# Nanobody mutations against an SH2 domain-containing protein

Target, an SH2 domain-containing protein from Euteleosteomorpha: MPNQQPWYHSNITRSKAEDLLSKAARDGSFLIRDSESIQGAYALCVLYQKCVYTYRILPSEHMKLSVQASEGVPIRFFSVLPELVDAYYNPNMGLVTHLQYSVQR

Starting nanobody (VHH): QVQLVESGGGLVQAGGSLRLSCAASGSVSILDDMGWYRQAPGKQRELVAAILGLSFKQYADSVKGRFTISRDNAKNTVYLQMNSLKPGDTAVYYCNLERVFANYNTEYWGQGTQVTVSS

The two are predicted to dock like this:
């Protein structure tokens, strides 16, 4: 369950997430929040060079979560959010920068 | 590049049904958002129905319960089943594809197909 993870911020807005990341101020700071527009989806928010990059985490068939990081990078599927976060701690996975510092609740 | 080709429009009596198709070709992703907008003369283009990513469906309030959107990912084709048509549904219907990345979006539009509902 994502509620057991310190990087998961349930029911915060895009604006609040950007404020938290701006205050953390370190490249590779990240959090995951609920999508404001798509029920059952999440947003992975990553700070890089003072900008917040927000990646959609979309539900897919067979209870998988899907992410399209950047153009030309294969779509990746994950069973649960912790699996997704663990994968993106690795560099060169297609995010603007790899995940480095979780922004805890 | 993405090309969108709509088909299935036409003239229908009130209460009737039509099925619109939109075939997407080129560099299409299964995570692209696809949907239908419509524009009646003198009116602004409005959302009718969309599938966001793989499965999340949205409908305009005016069409809920009458229209159904679906997608065949193998054919990169989105469909709009329109039942219980009313004269107020008369418009040009446009297929839309929106590709969403963390730092930019790209939109593509079809040329539109006319739907005319006679009273």
């Amino acid at each position: 369950m994502p509620n057991q993870q310190p990087w998961y911020h349930s029911n915060i807005t895009r604006s609040k997430a950007e404020d938290l990341l701006s205050k953390a101020a370190r490249d590779g700071s990240f959090l995951i929040r609920d999508s404001e527009s798509i029920q059952g989806a999440y947003a992975l928010c990553v700070l890089y060079q003072k900008c917040v990059y927000t990646y959609r985490i979309l539900p897919s068939e067979h209870m998988k979560l899907s992410v399209q990081a950047s153009e030309g990078v294969p779509i990746r599927f994950f069973s649960v959010l912790p699996e997704l976060v663990d994968a993106y701690y690795n560099p060169n996975m297609g995010l603007v920068t790899h995940l480095q510092y979780s922004v805890q609740r | 590049q993405v090309q969108l080709v709509e088909s299935g429009g036409g003239l229908v009596q009130a209460g009737g049904s039509l099925r619109l198709s939109c075939a997407a070709s080129g560099s299409v992703s299964i995570l692209d958002d696809m949907g239908w907008y419509r524009q009646a003369p003198g009116k602004q283009r409005e959302l009718v129905a969309a599938i966001l990513g793989l499965s999340f469906k949205q409908y305009a309030d005016s069409v809920k319960g009458r229209f159904t959107i679906s997608r065949d990912n193998a054919k990169n084709t989105v469909y709009l089943q329109m039942n219980s048509l009313k004269p107020g549904d008369t418009a040009v219907y446009y297929c839309n594809l929106e590709r969403v990345f963390a730092n930019y979006n790209t939109e593509y539009w079809g040329q539109g197909t006319q739907v005319t509902v006679s009273s």

The site spans target strand residues Val52 to Arg56, Leu58 to Ser60 and Phe77, with loops around Ile38 and from Gln68 to Ile75. All structures and binding effects here are computed, not measured. Numbering is sequential along each chain, and each design is built on and compared with the best design so far.

## Design 1: Leu52Glu, Leu54Tyr, Phe101Gly

In CDR2, Leu52 rests against target Ile38 and Leu54 against target Ser60; CDR3 Phe101 covers target Ser70 and Glu71. Mutating them is predicted to destabilize the complex severely. No reliable pose emerges, though a charge beside hydrophobic Ile38 is a plausible cost.

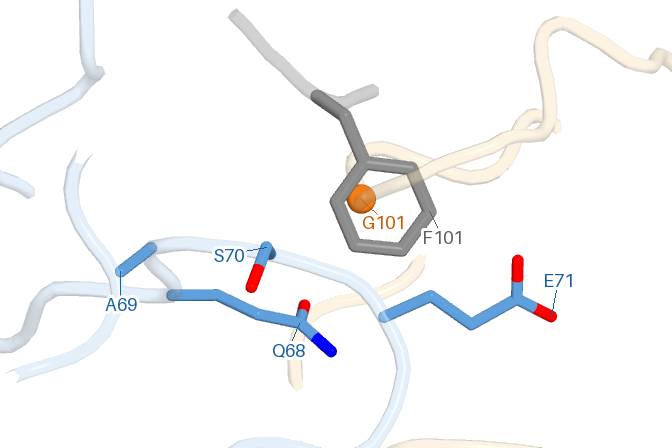
Phe101Gly on the earlier pose near target Ser70 and Glu71, with the old side chain gray, the new orange and target residues blue. The close-ups each come from a single predicted structure, whose polar contacts are dashed; the discussion ignores those that don't recur across predictions.

## Design 2: Leu31Ile, Asp33Leu, Ala102Ile

In CDR1, Leu31 contacts target Ser66, Gln68 and Ile75, while its backbone and the Asp33 carboxylate engage target Arg56. CDR3 Ala102 meets target Tyr53 and Tyr55. Predicted affinity decreases. The pose is uncertain, but leucine cannot replace aspartate's salt bridge, which may contribute.

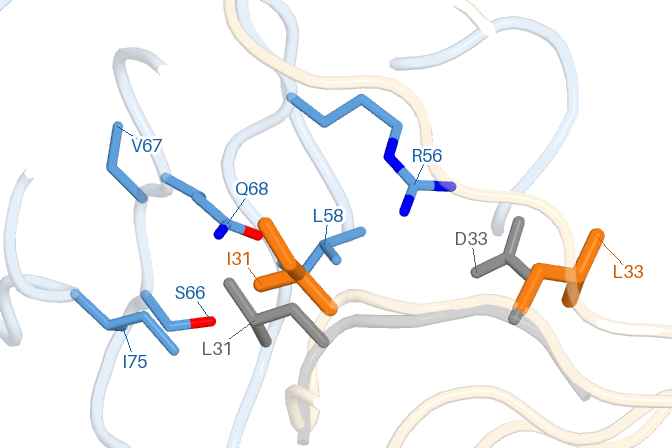
Leu31Ile and Asp33Leu on the earlier pose, near target Arg56, Gln68 and Ile75.

## Design 3: Ala102Tyr, Asn103Ile

Ala102 and Asn103 both lie against target Tyr53. The pair of mutations is predicted to be deleterious. With no dependable pose, crowding of the target strand by bulkier side chains is only a guess.

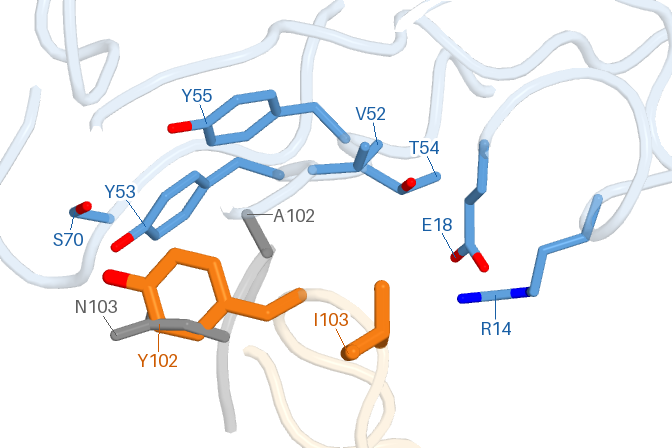
Ala102Tyr and Asn103Ile beside target Tyr53, Thr54 and Tyr55.

## Design 4: Phe56Leu

CDR2 Phe56 leans on target Ile38 and Gln39. Leucine is predicted to be neutral and is not kept. It only grazes Ile38, but binder Leu54 now reaches target Phe77, and binder Ser55 and Asn103 gain hydrogen bonds. These may offset the lost packing and Leu31's lost bond to target Arg56.

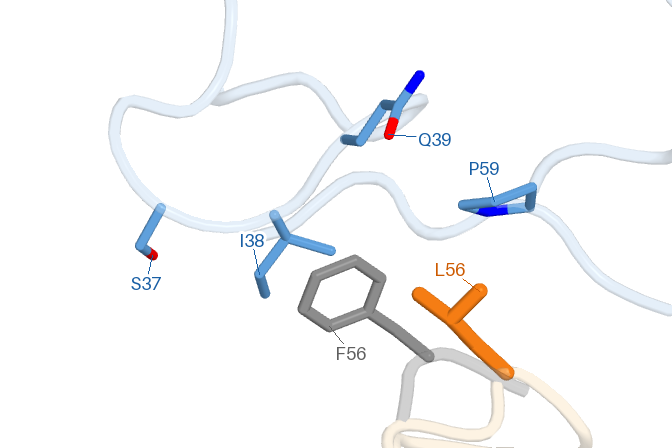
Phe56Leu near target Ile38, Gln39 and Pro59.

## Design 5: Ile30Val, Tyr104Phe

CDR1 Ile30 sits against target Ile75, and CDR3 Tyr104 brushes target Glu71. Predicted affinity is essentially unchanged, so the starting design stays. Val30 hardly reaches Ile75 and Phe104 has no lasting contact, suggesting that neither original contact is critical.

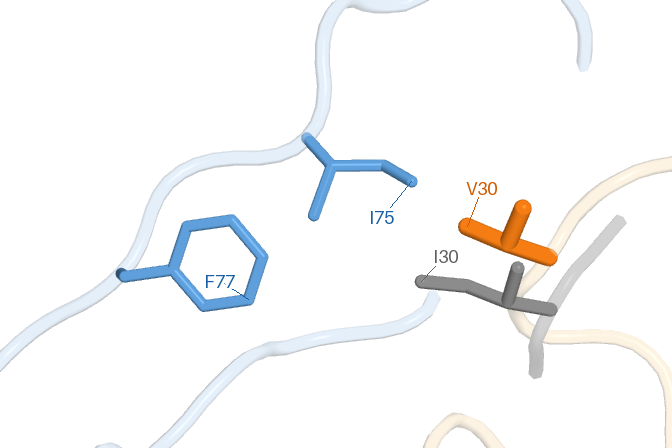
Ile30Val near target Ile75 and Phe77.

## Design 6: Ser29Tyr, Phe56Leu, Phe101Ile

CDR1 Ser29 skims target Gln68 and Ile75, Phe56 contacts target Ile38 and Gln39, and Phe101 covers target Ser70 and Glu71. Together the mutations are predicted to stabilize the complex, making this the best design so far.

The pose shifts. Tyr29 hydrogen-bonds to the target Ser70 backbone and joins Ile101 against target Glu71. Leu56 settles on target Pro59, and Leu54 moves from target Ser60 to Phe77. Tyrosine's longer reach and hydroxyl plausibly suit this loop, but its contribution is not isolated.

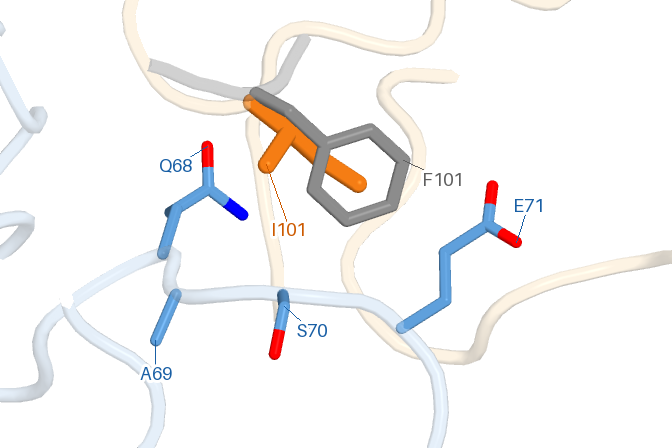
Phe101Ile beside target Ala69, Ser70 and Glu71.

## Design 7: Tyr29Ile, Asp33Tyr

Tyr29 holds the target loop at Ser70 and Glu71, and Asp33 pairs with target Arg56. Predicted affinity decreases sharply. No trustworthy pose results; losing the hydroxyl, the salt bridge or both could be responsible.

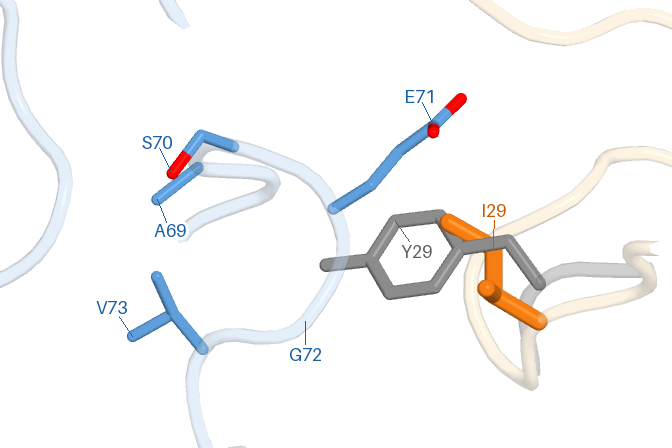
Tyr29Ile on the earlier pose, near target Ser70 and Glu71.

## Design 8: Asp33Gly, Leu52Ile, Gly53Phe

Asp33 pairs with target Arg56, Leu52 contacts target Ile38, and CDR2 Gly53 lies close to target Arg56, Leu58 and Gln68. The modelled interface deteriorates greatly.

In a shifted pose, Ile52 and Phe53 both reach target Leu58, but Gly33 contributes no stable contact and Leu31 loses its hold on target Gln68. Binder Glu98 takes over the salt bridge to Arg56. Neither this nor the added packing seems to compensate.

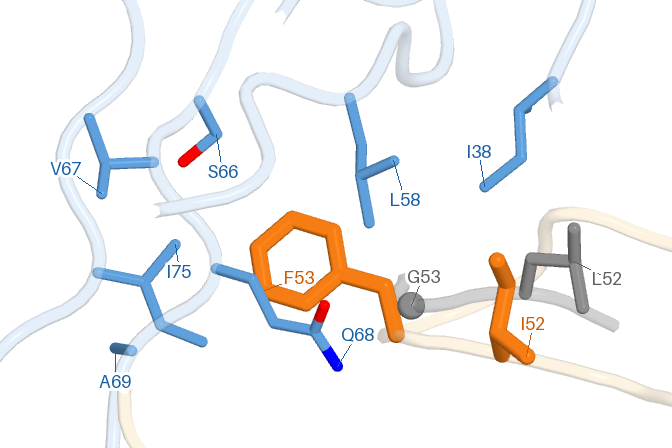
Gly53Phe and Leu52Ile near target Ile38, Leu58 and Gln68.

## Design 9: Ile101Gly

Ile101 rests on target Glu71. Removing its side chain is predicted to be neutral, and isoleucine stays. Gly101 brushes target Thr54, and binder Ala102 forms a backbone hydrogen bond with that residue. Asn103 loses its bonds to target Val52 and Thr54, so the changes may cancel.

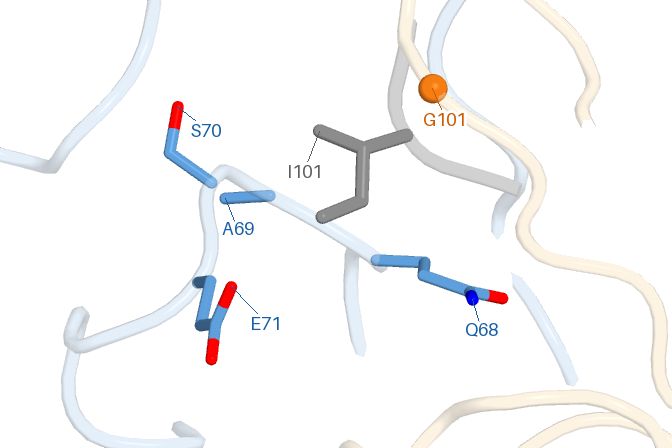
Ile101Gly beside target Ala69, Ser70 and Glu71.

## Design 10: Asp33Asn, Leu52Tyr, Ile101Lys

The original residues meet target Arg56, Ile38 and Glu71, respectively. This combination is predicted to be strongly deleterious. Its pose is unresolved. Asparagine keeps aspartate's shape without its charge, a possible cost that cannot be separated from the other mutations.

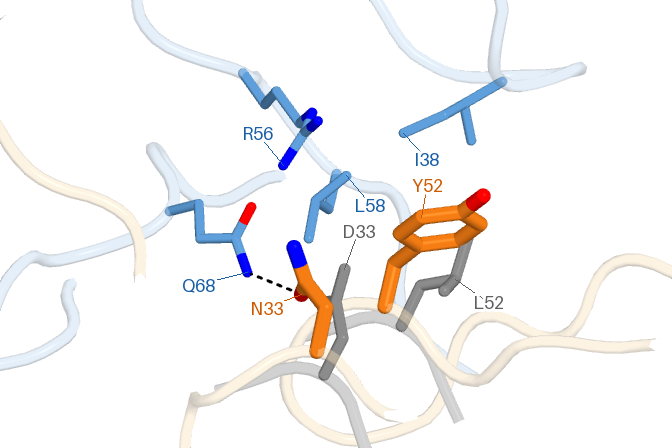
Leu52Tyr and Asp33Asn near target Ile38 and Arg56.

## Design 11: Glu98Lys, Thr106Glu

Neither CDR3 residue, Glu98 or Thr106, has a persistent target contact. Predicted affinity increases, and both mutations carry forward. The new residues also stay clear of the target, while binder Arg99 and Ile101 leave target Glu71. Contacts do not explain the gain; altered charge distribution or loop shape might.

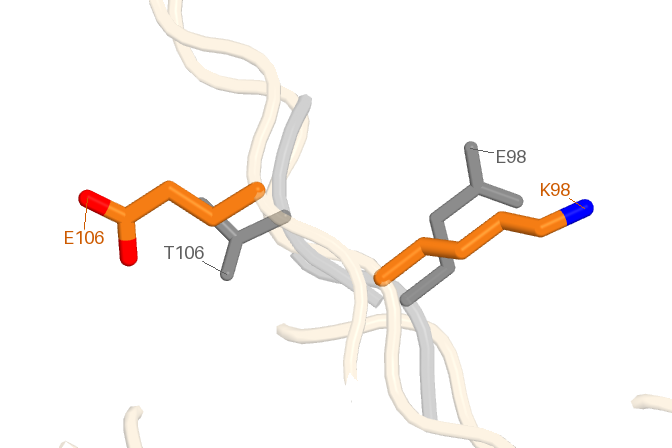
Glu98Lys and Thr106Glu, with no target residue near enough to draw.

## Design 12: Ile101Gly

Ile101 now lies against target Ala69. With glycine the modelled interface improves, giving a new best design so far. As in design 9, Gly101 grazes target Thr54, Ala102 bonds to its backbone and Asn103 loses its bond to target Val52. Glycine's flexibility may help CDR3 align with the strand. Since the same mutation was neutral earlier, the benefit appears to depend on Lys98, Glu106 or both.

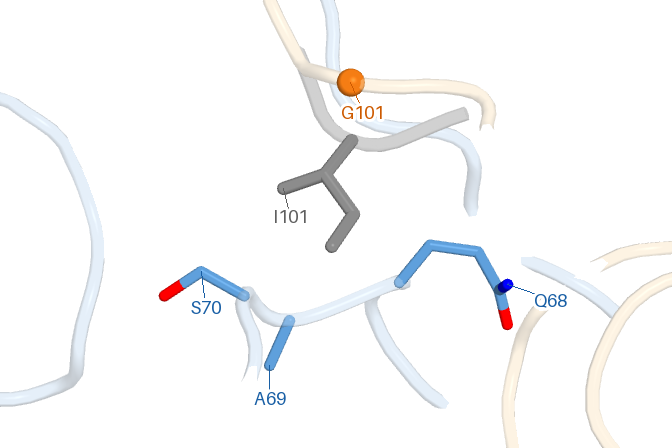
Ile101Gly near target Gln68, Ala69 and Ser70.

## Design 13: Leu52Thr, Gly53Gln, Leu56Phe

Leu52 contacts target Ile38, Gly53 sits near target Arg56, Leu58 and Gln68, and Leu56 rests on target Pro59. These CDR2 mutations are predicted to destabilize the complex substantially. The pose is unclear, but more polar side chains may suit the Ile38 and Leu58 patch poorly.

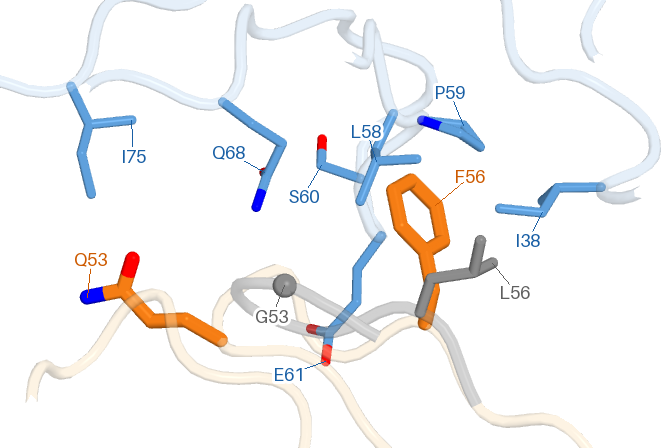
Gly53Gln and Leu56Phe on the earlier pose, near target Ile38, Leu58 and Pro59.

## Design 14: Ile30Phe, Asn103Gly

Ile30 only brushes target Ile75, while Asn103 lies against target Tyr53. There is a large decrease in predicted affinity. Phe30 makes fuller contact with Ile75, but Gly103 disengages and Ala102 loses its backbone bond to target Thr54. Loosening CDR3 from the strand probably outweighs the added packing.

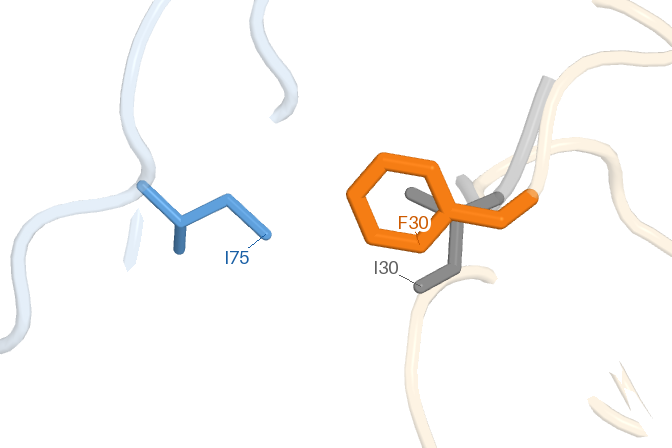
Ile30Phe beside target Ile75.

## Design 15: Leu56Ile, Val100Met

Leu56 sits on target Pro59, and CDR3 Val100 on target Arg56. The mutations are predicted to be highly deleterious. Ile56 keeps Pro59 and adds target Leu58, and Met100 still meets Arg56, so the contacts leave the loss unexplained.

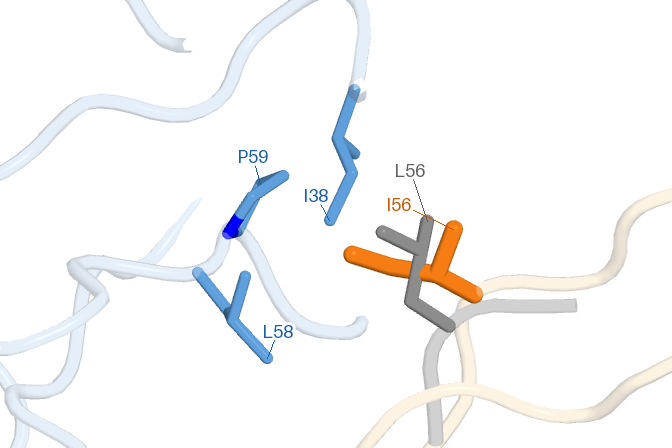
Leu56Ile near target Ile38, Leu58 and Pro59.

## Design 16: Leu56Phe, Gly101Phe

Leu56 contacts target Pro59, and Gly101 skims target Thr54. Restoring both starting phenylalanines makes the modelled interface deteriorate markedly. Phe56 adds target Ile38 and Phe101 reaches target Ala69 and Ser70. Asn103 regains its bond to target Val52, but the Ala102 bond to target Thr54 disappears. In this background, bulk at 101 may disturb backbone pairing, though Phe56 could share the cost.

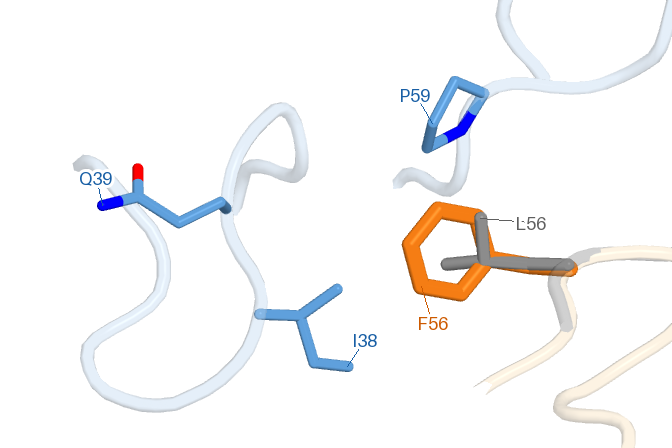
Leu56Phe near target Ile38, Gln39 and Pro59.

## Design 17: Leu56Thr, Val100Thr

Leu56 and Val100 provide nonpolar contact with target Pro59 and Arg56, respectively. Predicted affinity decreases steeply. Thr56 hydrogen-bonds to the Pro59 backbone, while Thr100 slips away from the target. The new bond apparently cannot replace the lost packing.

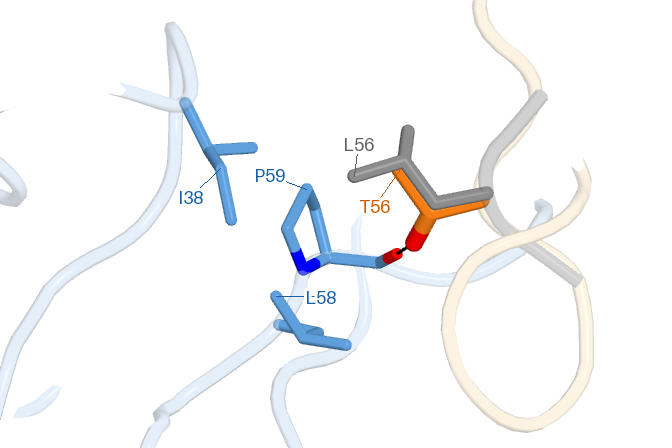
Leu56Thr near target Leu58 and Pro59.

## Design 18: Asn103Tyr

Asn103 lies against target Tyr53. Tyrosine is predicted to destabilize the complex, although it keeps that contact and adds target Cys51. Asparagine's compact amide may fit the strand edge better, consistent with the losses in designs carrying isoleucine or glycine here.

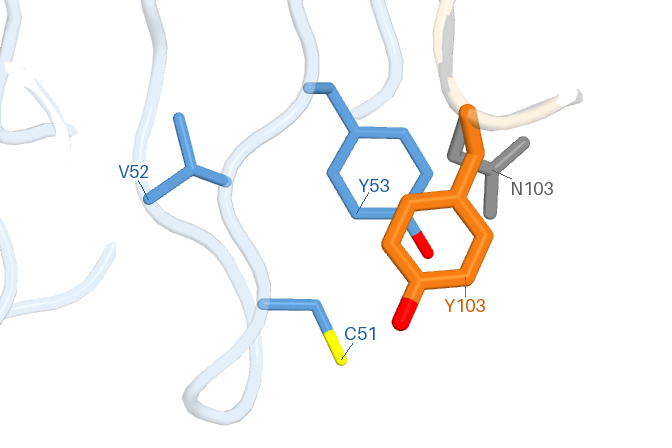
Asn103Tyr beside target Cys51, Val52 and Tyr53.

## The resulting design

Design 12 is the best overall, carrying Ser29Tyr, Phe56Leu, Glu98Lys, Phe101Gly and Thr106Glu. Its predicted affinity is far above that of the start, with moderate confidence in the modelled interface.

Final sequence: QVQLVESGGGLVQAGGSLRLSCAASGSVYILDDMGWYRQAPGKQRELVAAILGLSLKQYADSVKGRFTISRDNAKNTVYLQMNSLKPGDTAVYYCNLKRVGANYNEEYWGQGTQVTVSS

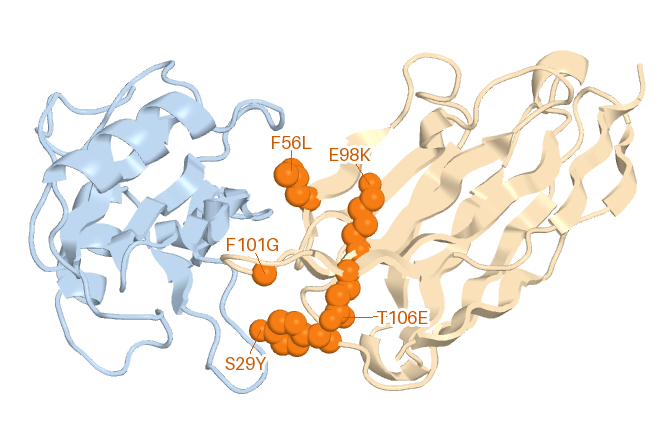
The final complex, with the target pale blue, the binder pale orange and mutated side chains as orange spheres.

## What this target wants from a binder

The predictions favor an acidic Asp33 and a nonpolar Val100 around target Arg56. Every design replacing Asp33 fares worse, although each also carries other mutations. Along the target strand from Tyr53 to Tyr55, they favor compact residues: Gly101, Ala102 with its backbone bonded to target Thr54, and Asn103. Glycine's predicted advantage appears only alongside Lys98 and Glu106, which lie outside the contact surface.

In CDR1, the favored arrangement has Tyr29 hydrogen-bonding to the backbone of target Ala69 and Ser70, and Leu31 against target Gln68 and Ile75. In CDR2, Leu52, Leu54 and Leu56 supply hydrophobic contact with target Ile38, Phe77 and Pro59, respectively.

The predictions argue against removing the charge at binder position 33, enlarging Gly53, replacing Asn103 or making the hydrophobic positions polar, though most of this evidence comes from combined mutations. Extra contact alone is a poor guide, since several bulkier side chains touch more of the target in designs with lower predicted affinity.